The target was cysteine-rich DPF motif domain-containing protein 1-like, isoform X1, from the horseshoe crab Limulus polyphemus; the chain used may be just one domain of it. The binder was a 94-residue minibinder.

Target sequence: MEQATGDENNDENCCRKFTCYMCGMTETFHYFGKRPPFLKSILFLEDVYLAKDPFSPAGEGIFLLLGGHCSLCKNIVCQAEECSIYFSKRFCLSCAKDNSLQFPPELRKAIKMSST

Starting binder sequence: QAVVARIKSEELFLKVVDRIREQAEPEPEPNTYTIKGLRIIIGEKKIALLIKVGSPSAKHYAKILIGALAARLAGNPDPKAVVDIPDNEEEFLN

Here is the predicted structure of the unmutated complex.
């Protein structure tokens, strides 16, 4: 009972919260992993956080990619360009700046400009 | 406070507008809609998503939401290729 919140009478108590380490964006996510059961033709190379897309037409099951884990610091980060970049793996912008020479030149420009 | 998405193509803009009108709840104000608590205003070749003042986290969700919608309707996986969303909160030019 004192789990209190998990009772079936309160079945909207999804406790799956995504919180971005960089910006604090907090959203309920529906799936975490590489192989969402509703996207049969898609296998992500890394674990991702997916949320239902409010603009999904009825019955289509379209999801938003909220973000994932930074491959270096392991913190949860959203996919907004102010918070992370994706290059083979996801990197939070802080780690990307600290390791900018390991990225292609075009990404290094984006990484440097994000702090202005 | 608003996240402003400028759709690069008029054809895509109309598709995005049609989807918003289909899926979001209309408000009494003209060209104004709400979806999942997010208020949306449709303007000339741009879409404003109103966010709560003092909620920087809502800004990034709004950017992800509108960028994904535009990219999906364009058949282009890169939102930056089809929509321009300035990232400054105070001014267009920083």
């Amino acid at each position: 009972m004192e789990q209190a919140t998990g009772d079936e009478n309160n079945d909207e108590n999804c406790c799956r919260k995504f919180t971005c380490y960089m910006c604090g964006m907090t959203e309920t996510f529906h799936y975490f992993g590489k192989r969402p059961p509703f996207l049969k033709s898609i296998l992500f190379l890394e674990d991702v956080y997916l949320a239902k897309d409010p603009f999904s037409p009825a019955g289509e099951g379209i999801f938003l990619l909220l973000g994932g884990h930074c491959s270096l610091c392991k913190n949860i980060v959203c996919q907004a360009e102010e918070c992370s970049i994706y290059f083979s793996k996801r990197f939070c912008l802080s780690c990307a700046k600290d390791n900018s020479l390991q990225f292609p030149p075009e990404l290094r420009k984006a990484i440097k400009m994000s702090s202005t | 406070q608003a996240v402003v998405a400028r759709i690069k193509s008029e054809e895509l803009f109309l598709k995005v507008v049609d989807r918003i009108r289909e899926q979001a709840e209309p408000e009494p104000e003209p060209n104004t809609y709400t979806i999942k608590g997010l208020r949306i205003i449709i303007g000339e070749k741009k879409i404003a998503l109103l966010i709560k003042v003092g909620s920087p986290s809502a800004k990034h969700y709004a950017k992800i939401l509108i960028g994904a919608l535009a990219a999906r309707l364009a058949g282009n996986p890169d939102p930056k290729a089809v929509v321009d969303i300035p990232d400054n909160e105070e001014e267009f030019l920083n």

The site on the target combined a loop bearing the DPF motif (D53, P54 and F55), strand residues including M25, E27, L64 and L66, and an acidic loop running from Q79 to C83. At the start, the binder's first helix and second strand met the DPF loop, while its second helix reached across all three regions.

All structures and binding effects described here were predicted, and none was measured. Each variant was made from, and compared with, the best design up to that point, called the parent sequence.

## Variant 1: S57V

S57V ranked lower than the parent sequence. In the binder's second helix, S57 had rested against target M25, whereas valine touched target G24 instead. Binder R19 gained packing and a backbone hydrogen bond with target F55, yet the net effect was unfavorable. Valine branches close to the backbone and suits helices poorly, which may have contributed.

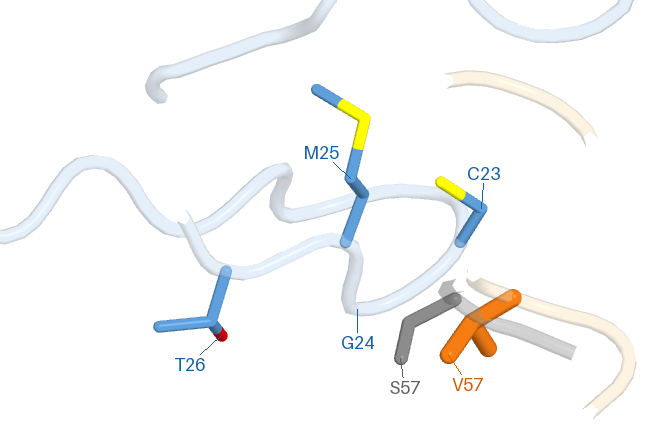
S57V is shown near target C23, G24, M25 and T26, with the old side chain in gray, the new one in orange and target residues in blue. These views use one predicted model apiece and draw its polar contacts as dashes; only those that persist from model to model count as bonds in the text.

## Variant 2: A68G

Substituting A68G left the ranking essentially unchanged. This alanine in the second helix had only grazed target L64, and glycine made no lasting contact, while binder R19 again settled on target F55. The methyl group apparently contributed little, and the parent sequence was retained.

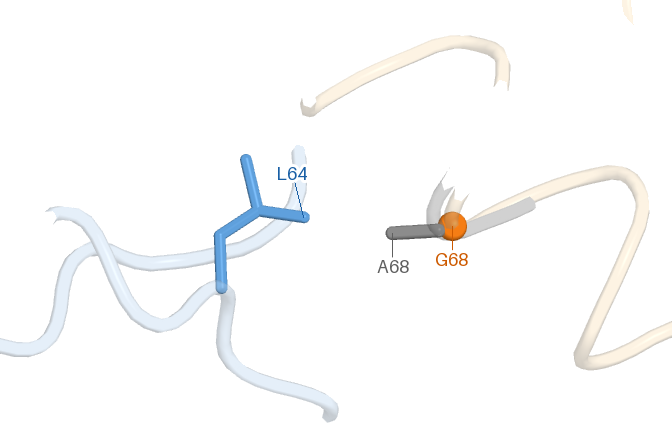
A68G is shown beside target L64.

## Variant 3: R19I, K36E and R72Y

Together, R19I, K36E and R72Y ranked far lower, and no reliable binding pose emerged. In the parent sequence, R19 had brushed target F55 and P57, K36 had packed against target P54, and R72 had formed a salt bridge with target D53 while touching target I62. Removing three positive charges and adding a negative one may have been a poor match for this acidic site, but no single substitution could be blamed.

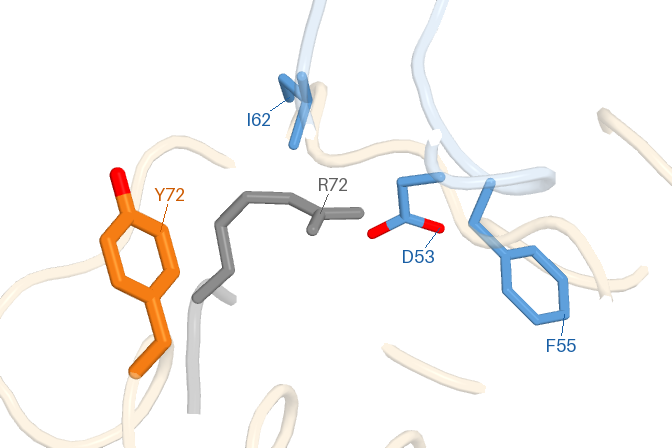
R72Y is shown with target D53, F55 and I62, the variant being overlaid on the earlier design's pose.

## Variant 4: L65Y

L65Y was predicted to destabilize the complex severely. From the second helix, the binder's leucine had packed against target P54 and F55; with tyrosine, the binder could not be placed with confidence. A rigid ring tipped with a hydroxyl was probably too large for this nonpolar spot.

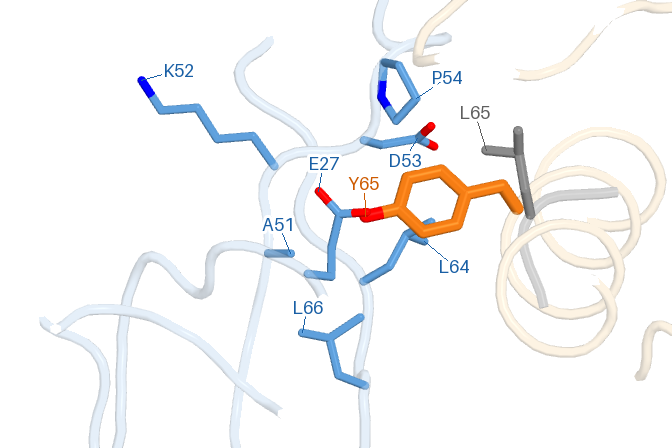
L65Y is shown among target E27, D53, P54, L64 and L66.

## Variant 5: I64F

With I64F, the design ranked about level with the parent sequence, which was kept. The isoleucine in the second helix had touched target M25 and Q79, and phenylalanine extended this to target C78 and A80. Binder R19 gained contact with target F55, while binder S57 lost target M25. There seemed to be room for a ring here, but broader contact brought no predicted benefit.

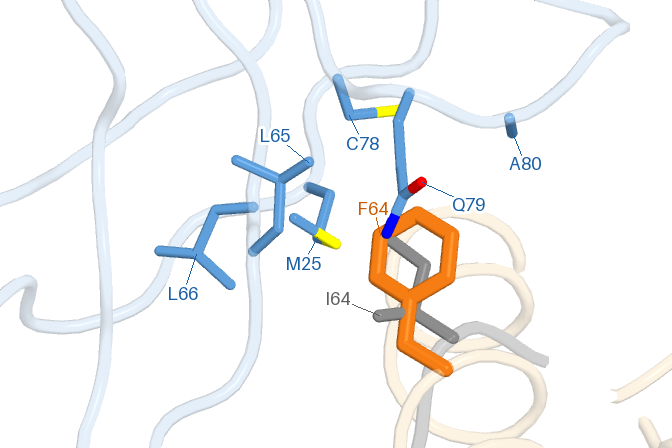
I64F is shown with target M25, C78, Q79 and A80.

## Variant 6: L69Q, R72L and K80H

The combination of L69Q, R72L and K80H ranked much lower and yielded no trustworthy pose. Binder L69 had packed on target F55, while R72 and the loop residue K80 had paired with target D53 and E81, respectively. The variant put a polar amide beside an aromatic ring and removed both salt-bridging side chains, so the individual costs could not be separated.

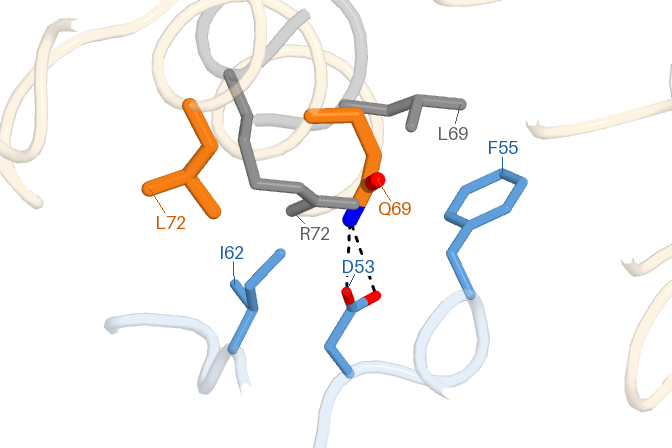
R72L and L69Q are shown with target D53, F55 and I62.

## Variant 7: L65F

A large drop in rank followed L65F. Phenylalanine still touched target P54 and F55, as leucine had, and binder R19 gained packing on target F55, so the contacts alone did not explain the drop. Since tyrosine had also fared badly here, the likely problem was the size and flat shape of the ring, with or without a hydroxyl.

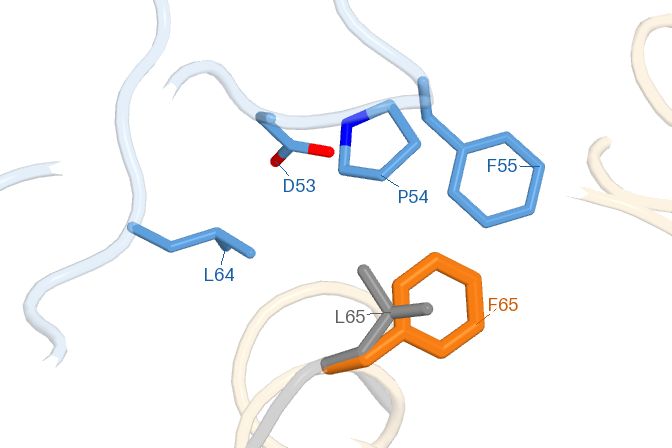
L65F is shown with target D53, P54, F55 and L64.

## Variant 8: V4I

V4I made no appreciable difference to the ranking. Neither valine nor isoleucine at this position in the binder's first strand made steady contact with the target. Both are branched, nonpolar residues that suit strands, and the parent sequence stayed in place.

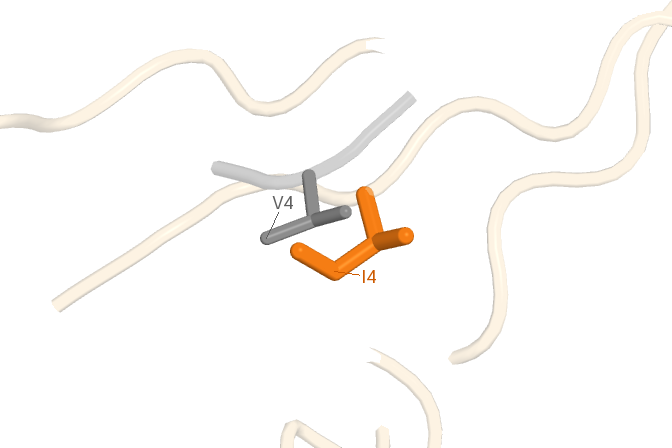
V4I is shown with no target residue close enough to be drawn.

## Variant 9: S55R

S55R was predicted to stabilize the complex and became the new parent sequence. Neither serine nor arginine in this binder loop touched the target consistently. Elsewhere, binder R19 gained packing on target F55 and binder S57 lost target M25, but both shifts had also accompanied the neutral I64F. The contacts therefore left the gain unexplained; longer-range attraction to the acidic site was one possibility.

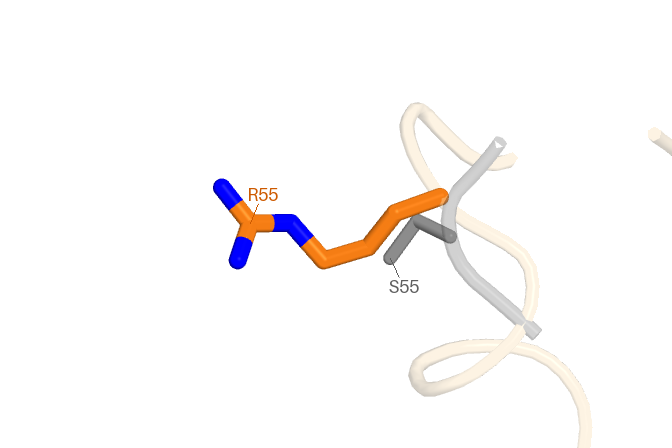
S55R is shown, with no target residue near enough to appear.

## Variant 10: Y61K, I64M and R72L

Y61K, I64M and R72L jointly ranked far below the new parent sequence, with no dependable pose. All three lay in the second helix. Y61 had spanned target M25, E27, L64 and L66, and binder I64 had touched target M25 and Q79. R72, in this parent sequence, had hydrogen-bonded to the backbone of target F55 and packed on target I62. Losing the broad tyrosine ring was a plausible cause, though it was not tested alone.

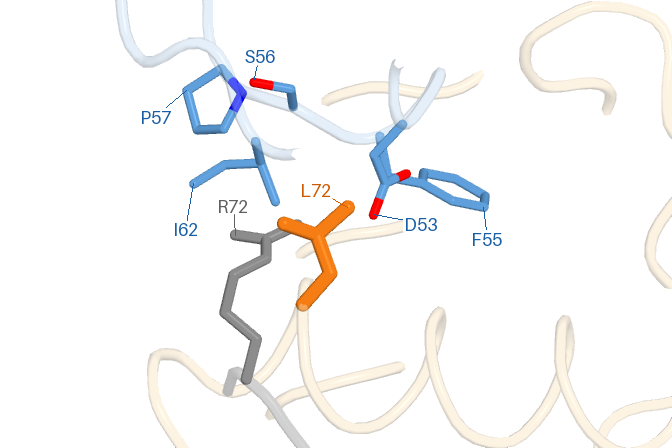
R72L is shown with target D53, F55, S56, P57 and I62, the variant being superimposed on the earlier design's pose.

## Variant 11: K63S

The K63S variant ranked alongside the parent sequence and was not adopted. Lysine in the second helix had formed a salt bridge with target E82, whereas serine made no stable contact. Ion pairs exposed to water often contribute little, which may explain why this one was dispensable.

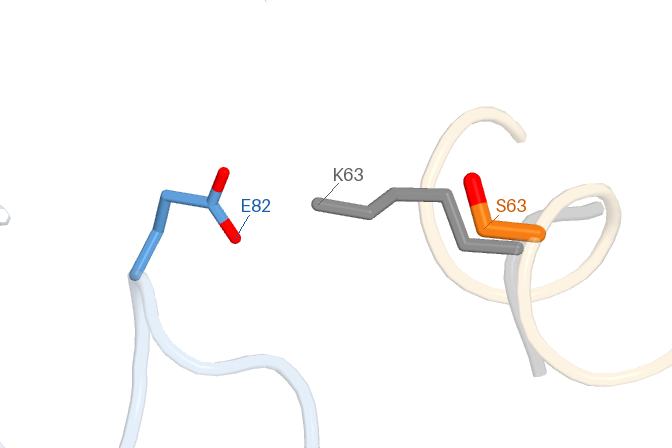
K63S is shown beside target E82.

## Variant 12: Q23V, I35W and H60K

Introducing Q23V, I35W and H60K lowered the rank sharply and left the binder's placement uncertain. In the first helix, Q23 had packed on target F55 and hydrogen-bonded to the backbone of target S56. Binder I35, in the second strand, had lain against target P54 and F55, and binder H60 against target C23, C78, A80 and E82. Valine cannot make that side-chain hydrogen bond, and tryptophan may have crowded the DPF loop, but neither effect was isolated.

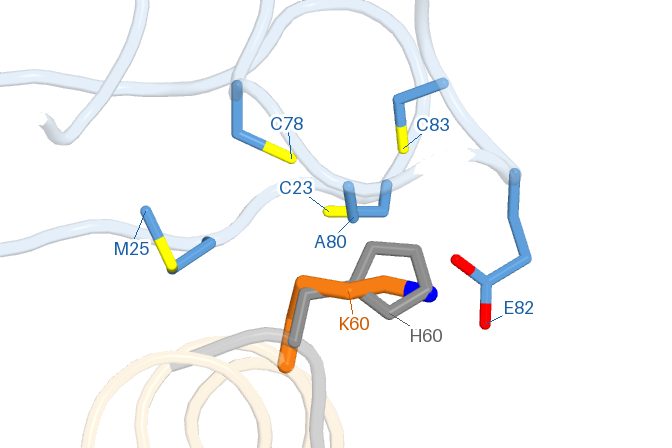
H60K is shown with target C23, M25, C78, A80, E82 and C83.

## Variant 13: R19K, I20F and A68F

R19K, I20F and A68F together were predicted to destabilize the complex. Binder K19 only skimmed target F55, where arginine had packed, while F20 kept the isoleucine's contact with that ring. Binder F68 reached target D53, I62, F63 and L64, and binder K36 gained a salt bridge with target E27. However, binder Q23 and R72 lost their hydrogen bonds to the target backbone, and binder Y61 lost target L64. The added bulk may have nudged the surfaces out of register.

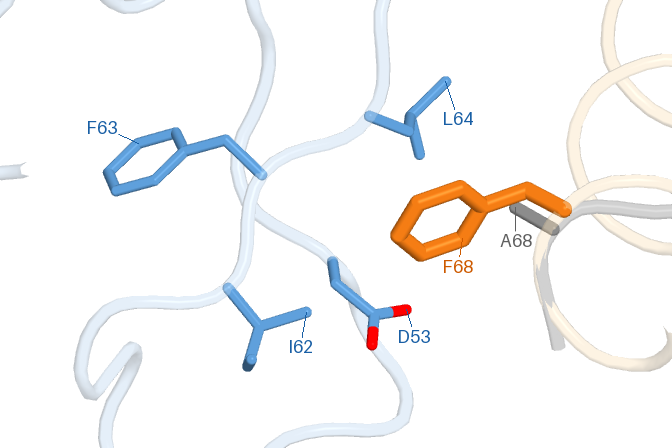
A68F is shown with target D53, I62, F63 and L64.

## Variant 14: R72L

On its own, R72L ranked about the same as the parent sequence, which was retained. Leucine kept the packing on target I62 but gave up the hydrogen bond to the backbone of target F55. Binder Q23 also lost its bond to target S56, while binder R19 gained contact with target P57. This tolerance suggested that the steep drops in variants 6 and 10 had involved their other substitutions.

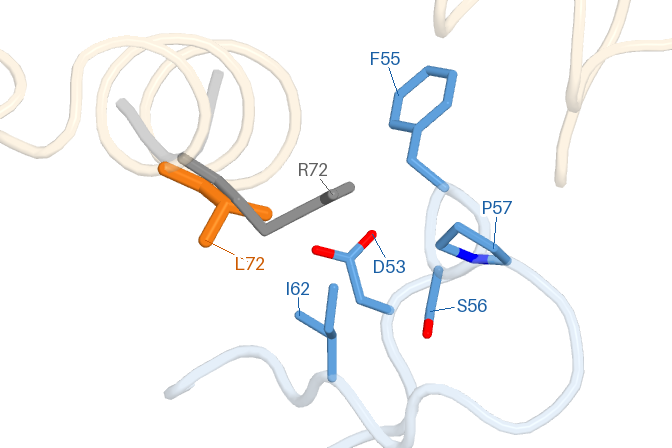
R72L is shown with target D53, F55, S56, P57 and I62.

## Variant 15: Q23K

Q23K ranked higher and was carried forward. Like glutamine, lysine packed on target F55 and hydrogen-bonded to the backbone of target S56, so no new contact accounted for the gain. Its long nonpolar stem could lie along the ring, while its charged tip may have made a better hydrogen-bond donor or complemented the site's negative charge.

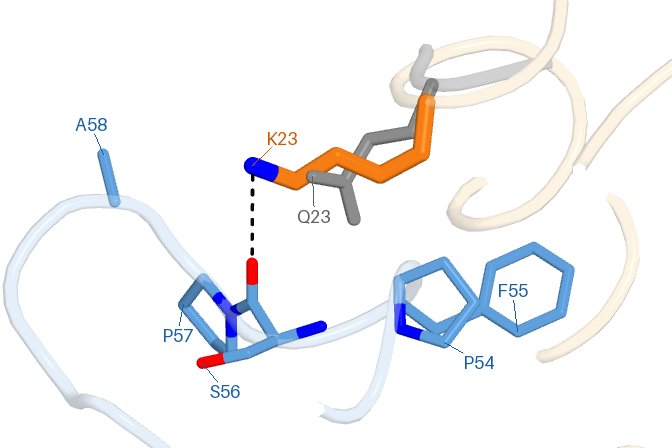
Q23K is shown with target P54, F55, S56, P57 and A58.

## Variant 16: K23W, L69Y and D87Y

The set K23W, L69Y and D87Y was predicted to be strongly destabilizing, and no convincing pose was found. Binder K23 and L69 had both packed on target F55, with K23 also bonding to the backbone of target S56. Binder D87, in a loop, had sat near the like-charged target E82. Two bulky rings around target F55 may have outweighed any relief of that repulsion.

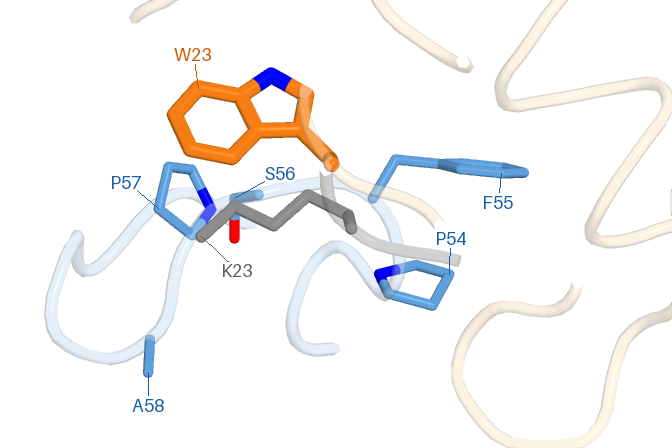
K23W is shown with target P54, F55, S56, P57 and A58.

## Variant 17: E44F, I47N and H60S

Combining E44F, I47N and H60S raised the rank, and all three entered the parent sequence. Binder positions 44, in a loop, and 47, in the fourth strand, had no steady target contact before or after. In the second helix, H60 had touched target C23, C78, A80 and E82, whereas serine packed on target M25. Binder K36 also gained a salt bridge with target E27. A smaller residue at 60 may have let the helix seat better, but the credit belonged to the set as a whole.

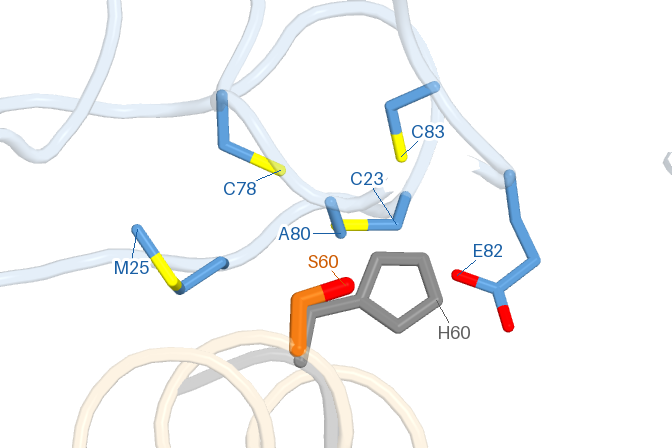
H60S is shown with target C23, M25, C78, A80, E82 and C83.

## Variant 18: D87T

D87T had no evident effect on rank and was not kept. In this parent sequence, the binder's aspartate no longer had any steady contact with the target, and threonine made none either. There was presumably little repulsion from target E82 left to remove.

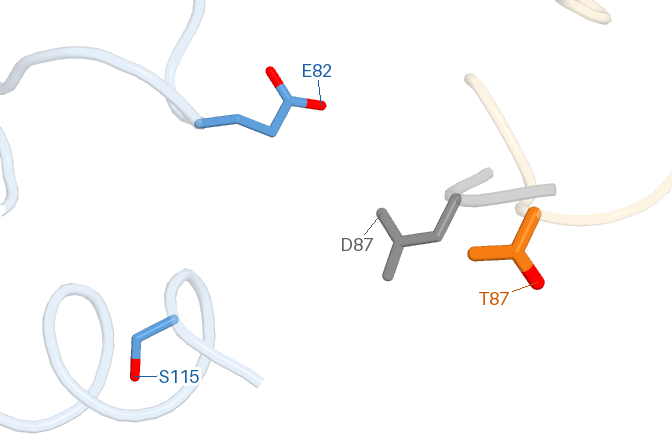
D87T is shown with target E82 and S115.

## What the predictions favored

The best design was variant 17, which carried Q23K, E44F, I47N, S55R and H60S. It ranked far higher than the starting binder, and its interface was predicted with confidence.

Final binder sequence: QAVVARIKSEELFLKVVDRIREKAEPEPEPNTYTIKGLRIIIGFKKNALLIKVGRPSAKSYAKILIGALAARLAGNPDPKAVVDIPDNEEEFLN

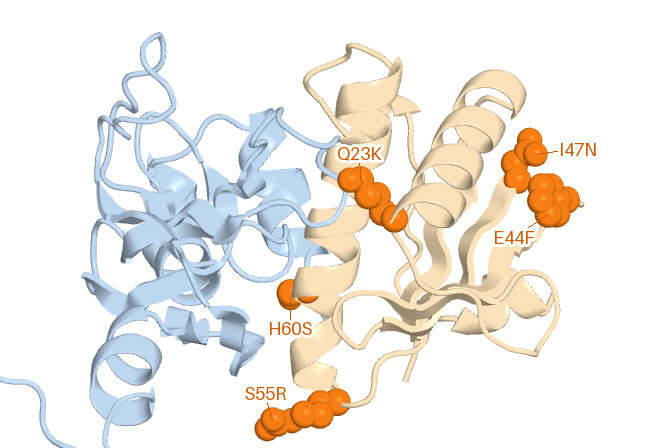
The whole final complex is shown with the target in pale blue, the binder in pale orange and the side chains that differ from the start as orange spheres.

The predictions favored a close-fitting nonpolar cradle for target F55, made of binder I20, I35, L65 and L69, with I35 and L65 also covering target P54. Leucine at binder position 65 was the clearest preference. Long, basic side chains suited the rim, where binder R19 and K23 packed on target F55 and hydrogen-bonded to the loop's backbone. Over the target's strands, binder Y61 supplied a broad aromatic surface, position 64 accepted isoleucine or phenylalanine, and serines at 57 and 60 sat against target G24 and M25.

Added positive charge was favored at binder positions 23 and 55, and binder K36, K63, R72 and K80 paired with target E27, E82, D53 and E81, respectively. Even so, K63 and R72 could each be replaced without an evident predicted cost.

The predictions argued most directly against aromatic rings at binder position 65 and valine at 57. With less certainty, because the substitutions came in groups, they also discouraged replacing Y61, stripping several positive charges at once, putting a polar residue at 69, or crowding the target's DPF loop with larger side chains.